# Reading a Nanobody Interface on a Photorhabdus Deacetylase

A single tryptophan in the first loop of this nanobody is the most distinctive residue of the site. It is the binder's largest side chain there, and it lies against a tyrosine, an isoleucine and a pair of asparagines on the target. Around it, the three binding loops (CDR1, CDR2 and CDR3) cover a surface of helices and loops that mixes greasy, aromatic and polar residues.

The target is 2'-N-acetylparomamine deacetylase from Photorhabdus, and the sequence shown may be one domain of it. All structures and outcomes here are computed, not measured.

Target sequence: MHLFLSPHLDDAALSAGGLIHKLVSENQQVVVLTFFTEYDENLTSHYLRSESNDNMNSFIKLYSKRANEDIAFCNKLSAIPIHGKILDCIYRIDQYGEPMYNNSAGIYSGLAHKSDYASDMAQDLIDKILLNYQPDYIYAPLGIGRHVDHIIINNLVHNIKGSHKLKILLYEDFPYVLGEYPIVNPDSLENALLRNNKFDMRAILVDIDLKEKMQNILFYDSQLEPLFGNESNLLISLEKYHRSINEIKVQERFWLIQ

Starting nanobody: QVQLQESGGGLVQAGGSLRLSCAASGSIWIPDYMGWYRQAPGKEREQVAGINVLGKTNYADSVKGRFTISRDNDTVYLQMNSLKPEDTAVYYCAAIFLLLGGGPYKFTYWGQGTQVTVSS

Folding the sequences together gives this model.
């Protein structure tokens, strides 16, 4: 059984959609656990007061659609979706009612807010999942991009206690791995590997079908325009990334913790 | 609704100084970028200075060394020293919000402008 840890509703498909397709085609059980699936309608109302109706409606509709997009992706592949129901970082507030993350510097700092309860909630969630499913393989984000929610999930890896048979792999957060995002402070694969240097890791290359990966990403229709603009730009980004790994074969790269 | 309130404009002699300020209100989100633009009569609006949420600055060549931009969360300041008659313009504050990487979530807001007049 293969367990994919996805911070948001799209991250597993964006980063490992090729491997997920391959595993299901090989009759392997796949579970996609997405942690940060929730929004706060009251805080969204604050955005409504400060934004135009078009922007506001898109923001609300974006979150309402994402859970169904993830379910559709998982259902097509016969993978099991689990939605963790933890608030997305932009909705997390402290005990005084102040937002923990209300700008790009905080969100992409690589450092969780001192009062951020999401770390404990994510730990409790993964502990329950591991008792119920007992996976052979866990895939977690490497944390490229320094998004606080990706870092929280990456940090869970340090606390996973499994048998000597359990294999833990880190996936390359797409599209952050391209090195152009986040706009305010772009990150790189090299820097993310340095941040994970506590682990002894070996690169694992997996041959994948790019057409299938792209079709899997397209289930997340609400994310296409914000991330890439259109399908053509998505394809260009995927080709750029995959050619950086291998000029001929289309591969996904994972980092096996030894 | 996001609103930008500019202040600090006025009339000053060449060689003098002015400090402009602009506060963004009406959003819990801190702008990812704030900047100053100016427009002289009969000319196009041009960027003067900008600063992102990490404190990285940029300046037009015509103001480098004379103008300093700084920021405190949702408030941006422009210190204008050694003012010249050609600095005479309406100065506009701008704030840009980049939610979820931009696209439909890139929002640009403008102030109503403040007049700066530099007499010879």
């Amino acid at each position: 059984m293969h367990l994919f840890l996805s911070p948001h509703l799209d991250d597993a498909a964006l980063s490992a959609g090729g491997l997920i397709h391959k595993l299901v085609s090989e009759n392997q059980q796949v579970v996609v656990l997405t942690f940060f699936t929730e929004y706060d309608e009251n805080l969204t109302s604050h955005y409504l007061r400060s934004e135009s109706n078009d922007n506001m409606n898109s923001f609300i509709k974006l979150y309402s659609k994402r859970a169904n997009e993830d379910i559709a992706f998982c259902n097509k592949l016969s993978a099991i979706p689990i939605h963790g129901k933890i608030l997305d970082c932009i909705y997390r507030i402290d005990q005084y009612g102040e937002p923990m993350y209300n700008n790009s510097a905080g969100i992409y700092s690589g450092l969780a807010h001192k009062s951020d309860y999401a770390s404990d909630m994510a730990q409790d969630l993964i502990d329950k999942i591991l008792l119920n499913y007992q996976p052979d393989y866990i895939y977690a984000p490497l944390g490229i991009g320094r998004h606080v929610d990706h870092i929280i999930i990456n940090n869970l890896v340090h606390n996973i206690k499994g048998s000597h048979k359990l294999k833990i792999l880190l996936y390359e957060d797409f599209p952050y791995v391209l090195g152009e995002y986040p706009i305010v402070n772009p990150d790189s694969l090299e820097n993310a590997l340095l941040r994970n240097n506590k682990f002894d890791m070996r690169a694992i290359l997996v041959d994948i079908d790019l057409k299938e990966k792209m079709q899997n990403i397209l289930f997340y229709d609400s994310q296409l325009e914000p991330l890439f603009g259109n399908e053509s730009n998505l394809l260009i980004s995927l080709e750029k990334y995959h050619r950086s790994i291998n000029e001929i074969k289309v591969q996904e790269r994972f980092w096996l913790i030894q | 609704q996001v609103q930008l309130q500019e202040s600090g404009g006025g009339l000053v002699q060449a060689g003098g100084s002015l400090r402009l300020s602009c506060a963004a209100s009406g959003s819990i989100w801190i702008p990812d970028y704030m900047g100053w633009y100016r427009q002289a009569p009969g000319k196009e609006r041009e960027q003067v200075a900008g600063i992102n949420v990490l404190g990285k600055t940029n300046y037009a060549d015509s103001v480098k060394g004379r103008f300093t931009i700084s920021r405190d969360n949702d408030t941006v300041y422009l210190q204008m020293n050694s003012l010249k008659p050609e600095d005479t313009a309406v100065y506009y504050c701008a704030a840009i919000f980049l939610l979820l990487g931009g696209g439909p979530y890139k929002f640009t807001y403008w102030g109503q402008g403040t007049q700066v007049t530099v007499s010879s």

In the starting model, CDR1 places Trp29 against the target's Tyr47, Ile90, Asn102, Asn103 and Ile107. CDR2 rests Val53 and Leu54 near Ala105, and CDR3 reaches toward Phe59 and Pro226. Each round tests one or two swaps on the current lead, which at first is the starting nanobody. A swap stays only if the lead changes.

## The end of CDR3

Problem: Tyr109 sits late in the binder's CDR3 and makes only slight contact with the target's Ser50. The swap is p.Tyr109His, a smaller ring that is more polar. Does it matter here?

Solution: The variant is neither a better nor a poorer predicted binder, so the lead stays as it is. His109 makes no lasting contact with the target. Since Tyr109 had little to lose, an even result is unsurprising.

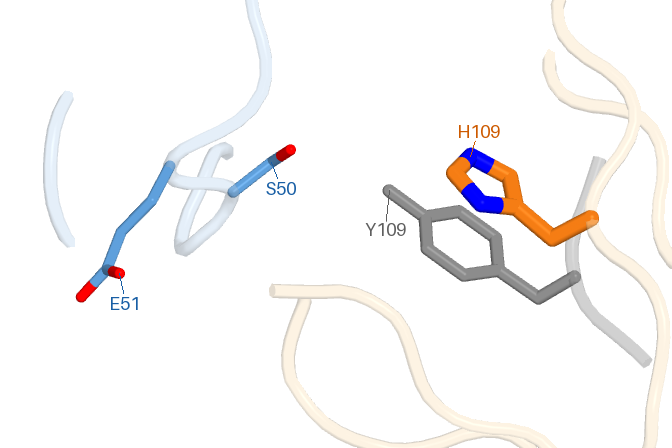
Close-up of p.Tyr109His near the target's Ser50 and Glu51, with the old side chain in gray, the new one in orange and the target's residues in blue. These views use one predicted model apiece and draw its polar contacts as dashes; the discussion ignores those that don't recur across predictions.

## The start and end of CDR1

Problem: Ser27 opens CDR1 without a lasting contact of its own. The swap p.Ser27Gln offers a longer polar side chain. Can it find a partner?

Solution: It finds none, and the design is an equal predicted binder; the lead is unchanged. Small differences appear elsewhere, with the binder's Ile28 touching Pro99 and its Phe107 touching Met56. They bring no visible gain in the ranking.

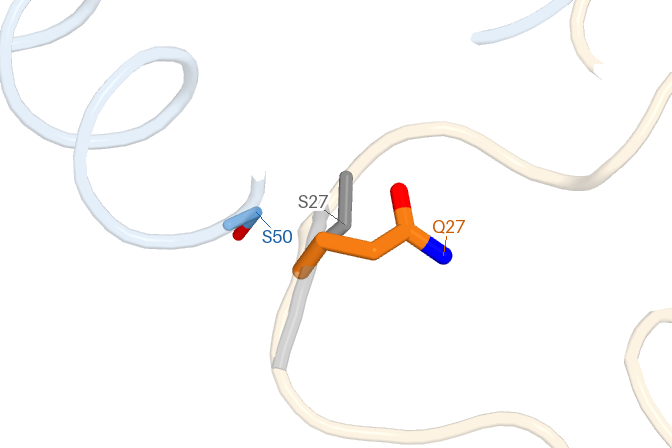
Close-up of p.Ser27Gln, with the target's Ser50 drawn.

Problem: Asp32, at the other end of CDR1, hydrogen-bonds through its side chain to both the side chain and the backbone of the target's Ser104. What follows from p.Asp32His?

Solution: The result is a poorer predicted binder, and Asp32 stays. The model does not settle on a reliable placement for the variant, so His32's contacts cannot be read. A likely reason is that histidine lacks the acidic group that Asp32 offers to Ser104.

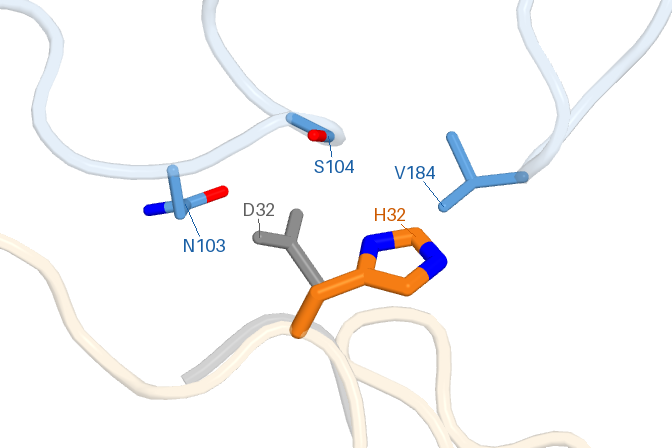
Close-up of p.Asp32His, the variant laid onto the earlier design's pose, with the target's Asn103, Ser104 and Val184.

## The middle of CDR3

Problem: Gly102 lies mid-loop in CDR3 and, having no side chain, makes no lasting contact. The swap p.Gly102Phe puts a large aromatic ring there. Does the target have a place for it?

Solution: With Phe102, the design is a better predicted binder and becomes the current lead. The ring lies against Pro175, Tyr176, Tyr181 and Leu227, a largely greasy and aromatic neighborhood that probably suits it. Asp32 loses its bond to the backbone of Ser104 in this model, yet the ranking still improves.

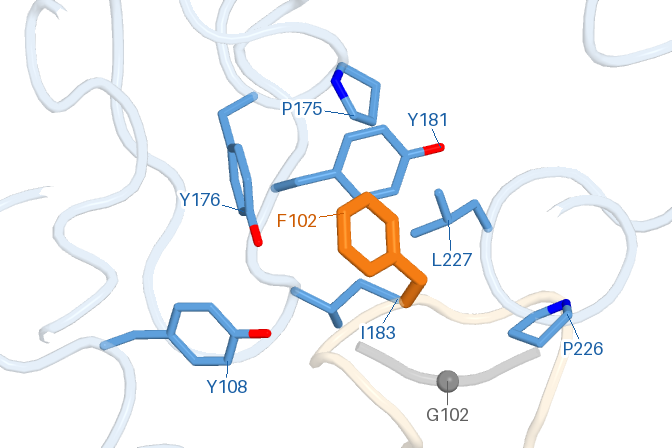
Close-up of p.Gly102Phe, the old binder laid onto the new pose, with the target's Tyr108, Pro175, Tyr176, Tyr181, Ile183, Pro226 and Leu227.

Problem: Two swaps now come together. p.Asp32Leu replaces the acid that bonds to Ser104's side chain, and p.Leu98Val trims a CDR3 residue that touches Ile183. Can greasy side chains serve at both places?

Solution: This pair makes a much poorer predicted binder, and neither swap is kept. The variant has no trustworthy placement from which to read new contacts. Leucine cannot form the hydrogen bond that Asp32 makes, which may contribute, but the round does not separate the two swaps.

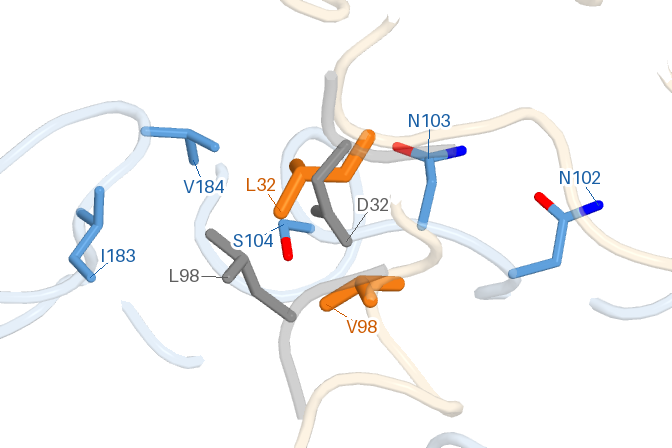
Close-up of p.Asp32Leu and p.Leu98Val, the variant laid onto the earlier design's pose, with the target's Asn102, Asn103, Ser104, Ile183 and Val184.

Problem: Gly101 pairs backbone to backbone with the target's Ile183, next to the newly placed Phe102. The swaps are p.Gly101Leu and p.Phe102Tyr. Do a bulkier neighbor and a hydroxyl help?

Solution: Together they give a poorer predicted binder, so the lead keeps Gly101 and Phe102. Leu101 touches Pro182 and its backbone bonds to Tyr108, but the pairing with Ile183 is gone. Tyr102 still meets Pro175, Tyr181 and Leu227, trading Tyr176 for Phe228. Asp32 regains its bond to Ser104's backbone, while Leu100's backbone loses its bond to Tyr108. The lost Ile183 pairing may matter, though neither swap can be blamed alone.

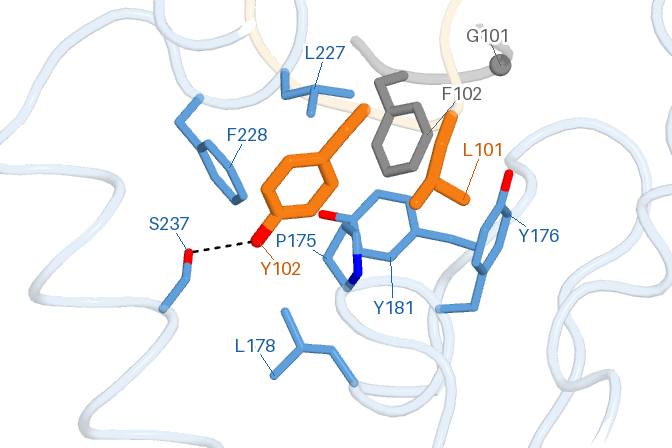
Close-up of p.Gly101Leu and p.Phe102Tyr, with the target's Pro175, Tyr176, Leu178, Tyr181, Leu227, Phe228 and Ser237.

Problem: Further along CDR3, Pro104 touches Phe228, and Phe107 lies against Asn55 and Met56. The swaps are p.Pro104Phe and p.Phe107Asn, one adding an aromatic ring and the other removing one. How does the exchange fare?

Solution: The double variant is a better predicted binder, and both swaps enter the current lead. Phe104 reaches Leu227, Phe228 and Gly229, while Asn107 keeps only a light touch on Asn55 and Met56. The wider greasy contact of Phe104 is a plausible source of the gain, but the two swaps are never tested apart.

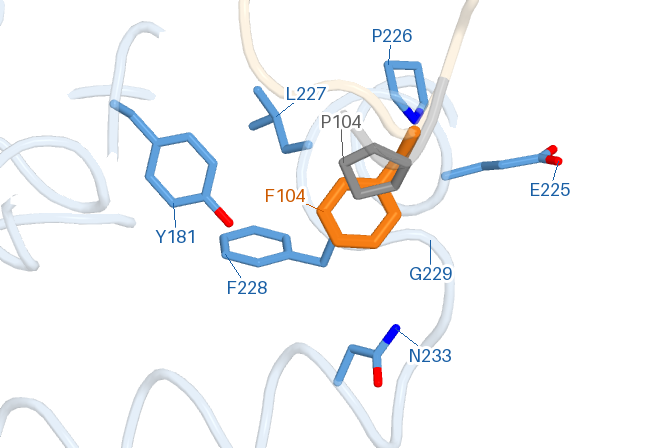
Close-up of p.Pro104Phe, with the target's Tyr181, Glu225, Pro226, Leu227, Phe228, Gly229 and Asn233.

Problem: Leu99, in the first half of CDR3, sits against the target's Met56 and Phe59. The swap p.Leu99Phe enlarges it. Is there something to gain from a ring?

Solution: The ranking barely moves: Phe99 makes an equal predicted binder, and the lead retains Leu99. The new ring holds Met56 and Phe59 and adds Ile60. One greasy side chain replaces another, which may be why little changes in this version of the loop.

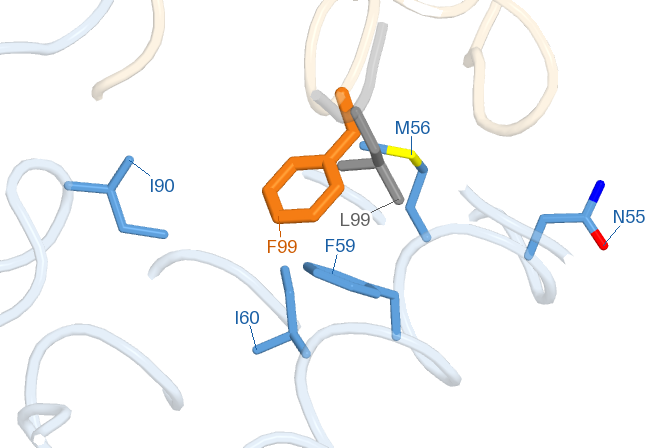
Close-up of p.Leu99Phe, with the target's Asn55, Met56, Phe59, Ile60 and Ile90.

## The tryptophan in CDR1

Problem: Trp29 touches Tyr47, Leu48, Ile90, Asn102, Asn103 and Ile107 on the target, and Asp32 bonds to Ser104 nearby. The swaps are p.Trp29Thr and p.Asp32Gln. Can smaller, uncharged polar chemistry hold this corner?

Solution: The pair is a much poorer predicted binder and is dropped. No dependable placement emerges, so the fate of each contact is unknown. Threonine is far smaller than tryptophan and could not cover the same surface, but Gln32 changes at the same time and may share the blame.

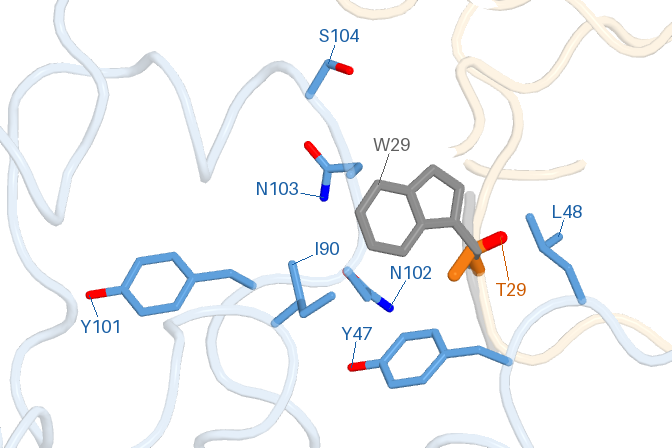
Close-up of p.Trp29Thr, the variant laid onto the earlier design's pose, with the target's Tyr47, Leu48, Ile90, Tyr101, Asn102, Asn103 and Ser104.

Problem: The next swap changes the tryptophan alone: p.Trp29Leu. Is a greasy side chain enough without the size?

Solution: Leu29 makes a much poorer predicted binder, and Trp29 remains in the lead. Leucine still meets Tyr47 and Asn102 but gives up Leu48, Ile90, Asn103 and Ile107. The neighboring Ile30 also loses Asn103. The smaller side chain probably covers too little of this patch.

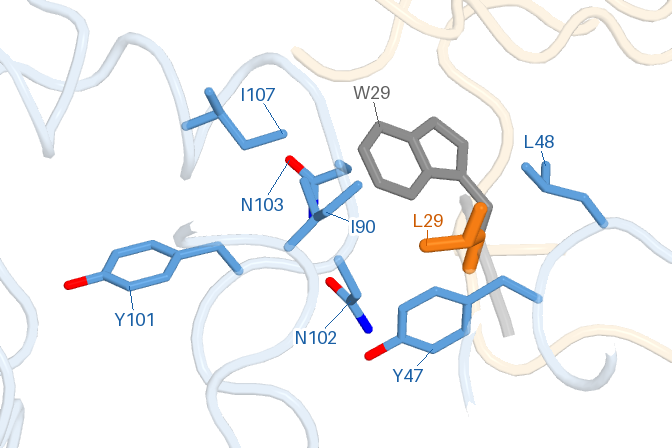
Close-up of p.Trp29Leu, with the target's Tyr47, Leu48, Ile90, Tyr101, Asn102, Asn103 and Ile107.

Problem: Beside it, Ile28 touches His46 and Tyr47, while its backbone bonds to Asn102. The swap p.Ile28Lys brings a positive charge near the target's Glu98. Does the charge pay off?

Solution: The design is neither a better nor a poorer predicted binder, so Ile28 is kept. Lys28 forms a salt bridge with Glu98, touches Tyr47 and Pro99, and retains the backbone bond to Asn102. Ser27's side chain also bonds to the backbone of Tyr47. The charge pair may simply offset the greasy contact given up.

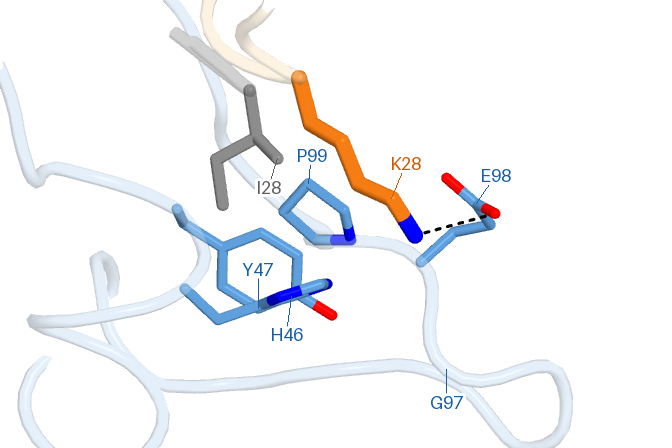
Close-up of p.Ile28Lys, with the target's His46, Tyr47, Gly97, Glu98 and Pro99.

## CDR3 against the helices

Problem: Tyr105 in CDR3 touches Asn55, Phe59, Glu225 and Pro226, which all lie in the target's helices. The swap p.Tyr105Val leaves a much smaller side chain. What happens to the surface around it?

Solution: Val105 gives a better predicted binder and joins the current lead. It keeps Asn55 and Glu225 but not Phe59 or Pro226. Meanwhile Leu99 now reaches Pro226, and Asn107 settles more firmly against Asn55. The smaller residue may leave room for its neighbors.

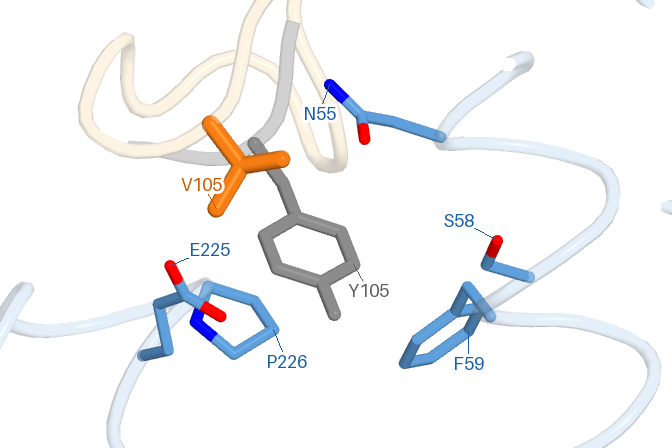
Close-up of p.Tyr105Val, with the target's Asn55, Ser58, Phe59, Glu225 and Pro226.

Problem: In this lead, Trp29 touches Met56, Ile90, Asn102 and Asn103, while Leu99 touches Met56, Phe59 and Pro226. The swaps are p.Trp29Tyr and p.Leu99Phe. Can two other aromatic residues share the site?

Solution: They produce a much poorer predicted binder, and the lead is unchanged. The nanobody moves on the target. Tyr29 touches Tyr47, Pro99 and Asn102, and its side chain bonds to Ile90's backbone, while Phe99 takes over contacts with Ile90, Asn102 and Asn103. Asp32 gains contact with Ser104, but Ile28 loses its backbone bond to Asn102, Leu54 leaves Asn185 and Leu98 leaves Ile183. Tyrosine is smaller than tryptophan, which may matter, but the swaps are not separated.

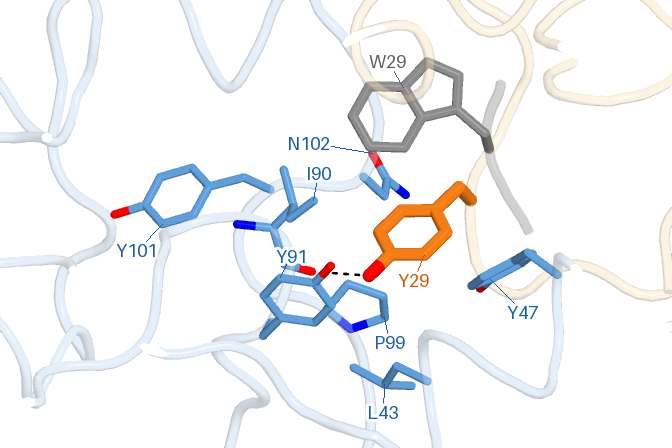
Close-up of p.Trp29Tyr, with the target's Leu43, Tyr47, Ile90, Tyr91, Pro99, Tyr101 and Asn102.

## CDR2 and the Phe102 contact

Problem: Leu54 in CDR2 touches Ala105, Val184 and Asn185, and Phe102 lies on Pro175, Tyr176, Tyr181 and Leu227. The swaps p.Leu54Val and p.Phe102Gly shrink both. How much of that bulk is needed?

Solution: With both reduced, the design is a much poorer predicted binder, and both originals stay. The variant's placement is too uncertain to read. Glycine has no side chain to replace the ring, which agrees with the earlier gain from p.Gly102Phe, though Val54 may also contribute.

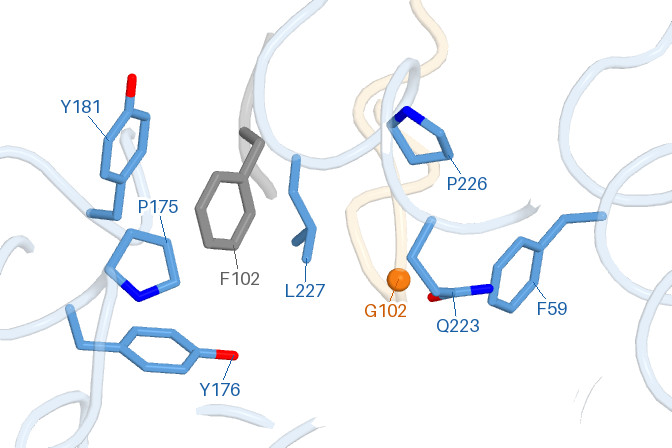
Close-up of p.Phe102Gly, the variant laid onto the earlier design's pose, with the target's Phe59, Pro175, Tyr176, Tyr181, Gln223, Pro226 and Leu227.

## CDR1 beside Glu98

Problem: The swap p.Ile28Lys returns, now on a lead with Val105. Ile28 touches Tyr47 and holds Asn102 through its backbone. Does the altered CDR3 change the answer?

Solution: Again the two are equal predicted binders, and Ile28 stays. Lys28 pairs with Glu98, touches His46, Tyr47 and Pro99, and keeps the backbone bond. Phe104 gains Pro226 while Trp29 loses Met56. The added charge pair again seems to bring no net benefit.

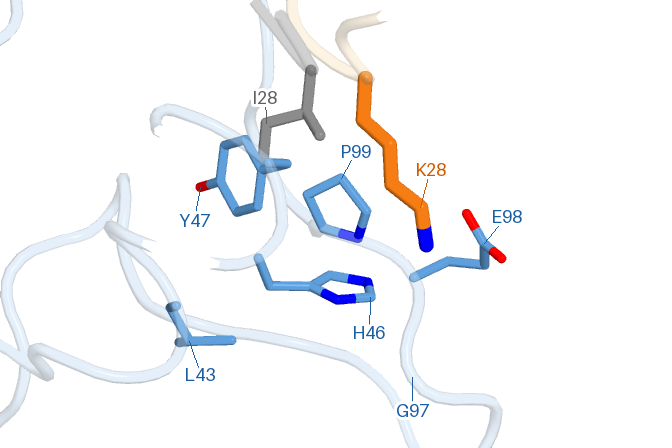
Close-up of p.Ile28Lys on the later lead, with the target's Leu43, His46, Tyr47, Gly97, Glu98 and Pro99.

## CDR3 beside Met56 and Asn55

Problem: p.Leu99Phe also returns, this time alone on the lead with Val105. Leu99 touches Met56, Phe59 and Pro226. Is a ring still tolerated?

Solution: Here Phe99 makes a much poorer predicted binder, so Leu99 remains. The new ring has no lasting contact with the target. Leu100 loses Pro226 and Leu227, and Asn107 loses Asn55. The larger side chain may no longer fit among its neighbors, so the same swap has a different effect in a different loop.

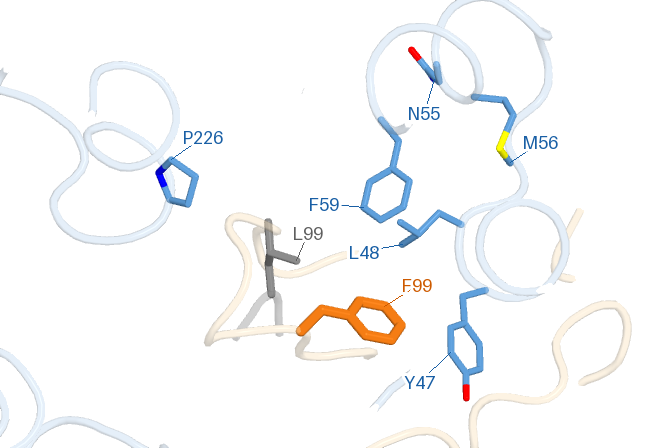
Close-up of p.Leu99Phe on the later lead, with the target's Tyr47, Leu48, Asn55, Met56, Phe59 and Pro226.

Problem: Val105 touches Asn55 and Glu225, and Tyr109 only grazes Asn53 and Asp54. The swaps are p.Val105Pro and p.Tyr109Asn. Will this stretch accept them?

Solution: The double variant is a much poorer predicted binder, and the lead keeps Val105 and Tyr109. Its placement is unreliable, so the contacts offer no explanation. Proline restricts the backbone and may disturb the loop, but the effect of Asn109 is not isolated.

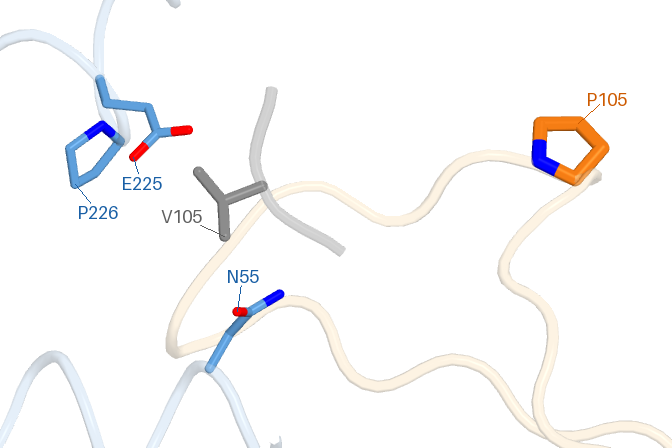
Close-up of p.Val105Pro, the variant laid onto the earlier design's pose, with the target's Asn55, Glu225 and Pro226.

## The whole interface

The overall best design carries p.Gly102Phe, p.Pro104Phe, p.Tyr105Val and p.Phe107Asn. It is a much better predicted binder than the starting nanobody, and its modelled interface is held with moderate confidence.

Final nanobody: QVQLQESGGGLVQAGGSLRLSCAASGSIWIPDYMGWYRQAPGKEREQVAGINVLGKTNYADSVKGRFTISRDNDTVYLQMNSLKPEDTAVYYCAAIFLLLGFGFVKNTYWGQGTQVTVSS

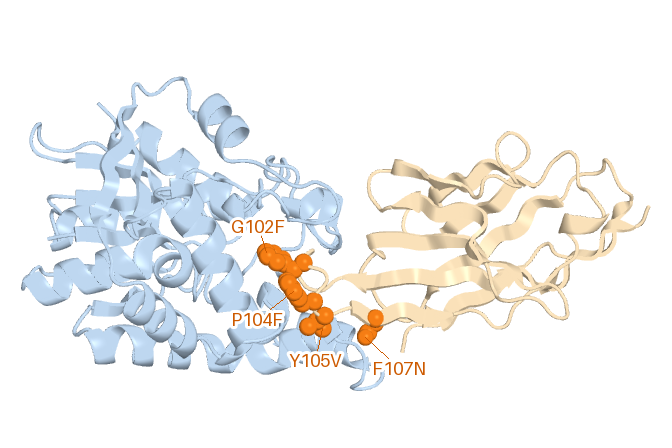
The whole final complex, with the target in pale blue, the binder in pale orange and the side chains that differ from the start as orange spheres.

## What this target wants from a binder

The predictions favor a large aromatic anchor in CDR1. Trp29 covers Ile90, Asn102 and Asn103, and leucine alone is a costly replacement. Threonine and tyrosine also fare badly, though each arrives with another swap. Nearby, an acid at position 32 suits Ser104: histidine alone is poorer, while leucine and glutamine fail only in company. Position 28 is more forgiving, accepting isoleucine or lysine equally, perhaps because its backbone bond to Asn102 survives both.

In CDR3, the clearest preference is for a phenylalanine at position 102, against Pro175, Tyr176, Tyr181 and Leu227. Phenylalanine at 104 and asparagine at 107 are favored as a pair, with their separate shares unknown. Valine is preferred over tyrosine at 105, a reminder that a smaller side chain can be the better choice when its neighbors gain contact. Leucine at 99 is the safer option, since phenylalanine is harmless beside Tyr105 but costly beside Val105.

The predictions therefore advise against shrinking Trp29, removing the acid at 32 or enlarging residue 99 beside Val105. More cautiously, they warn against proline at 105, leucine at 101 and valine at 54 or 98, all seen only in combinations. Positions 27 and 109 offer little leverage: glutamine at 27 and histidine at 109 change almost nothing. Whether any of these designs truly binds remains unknown.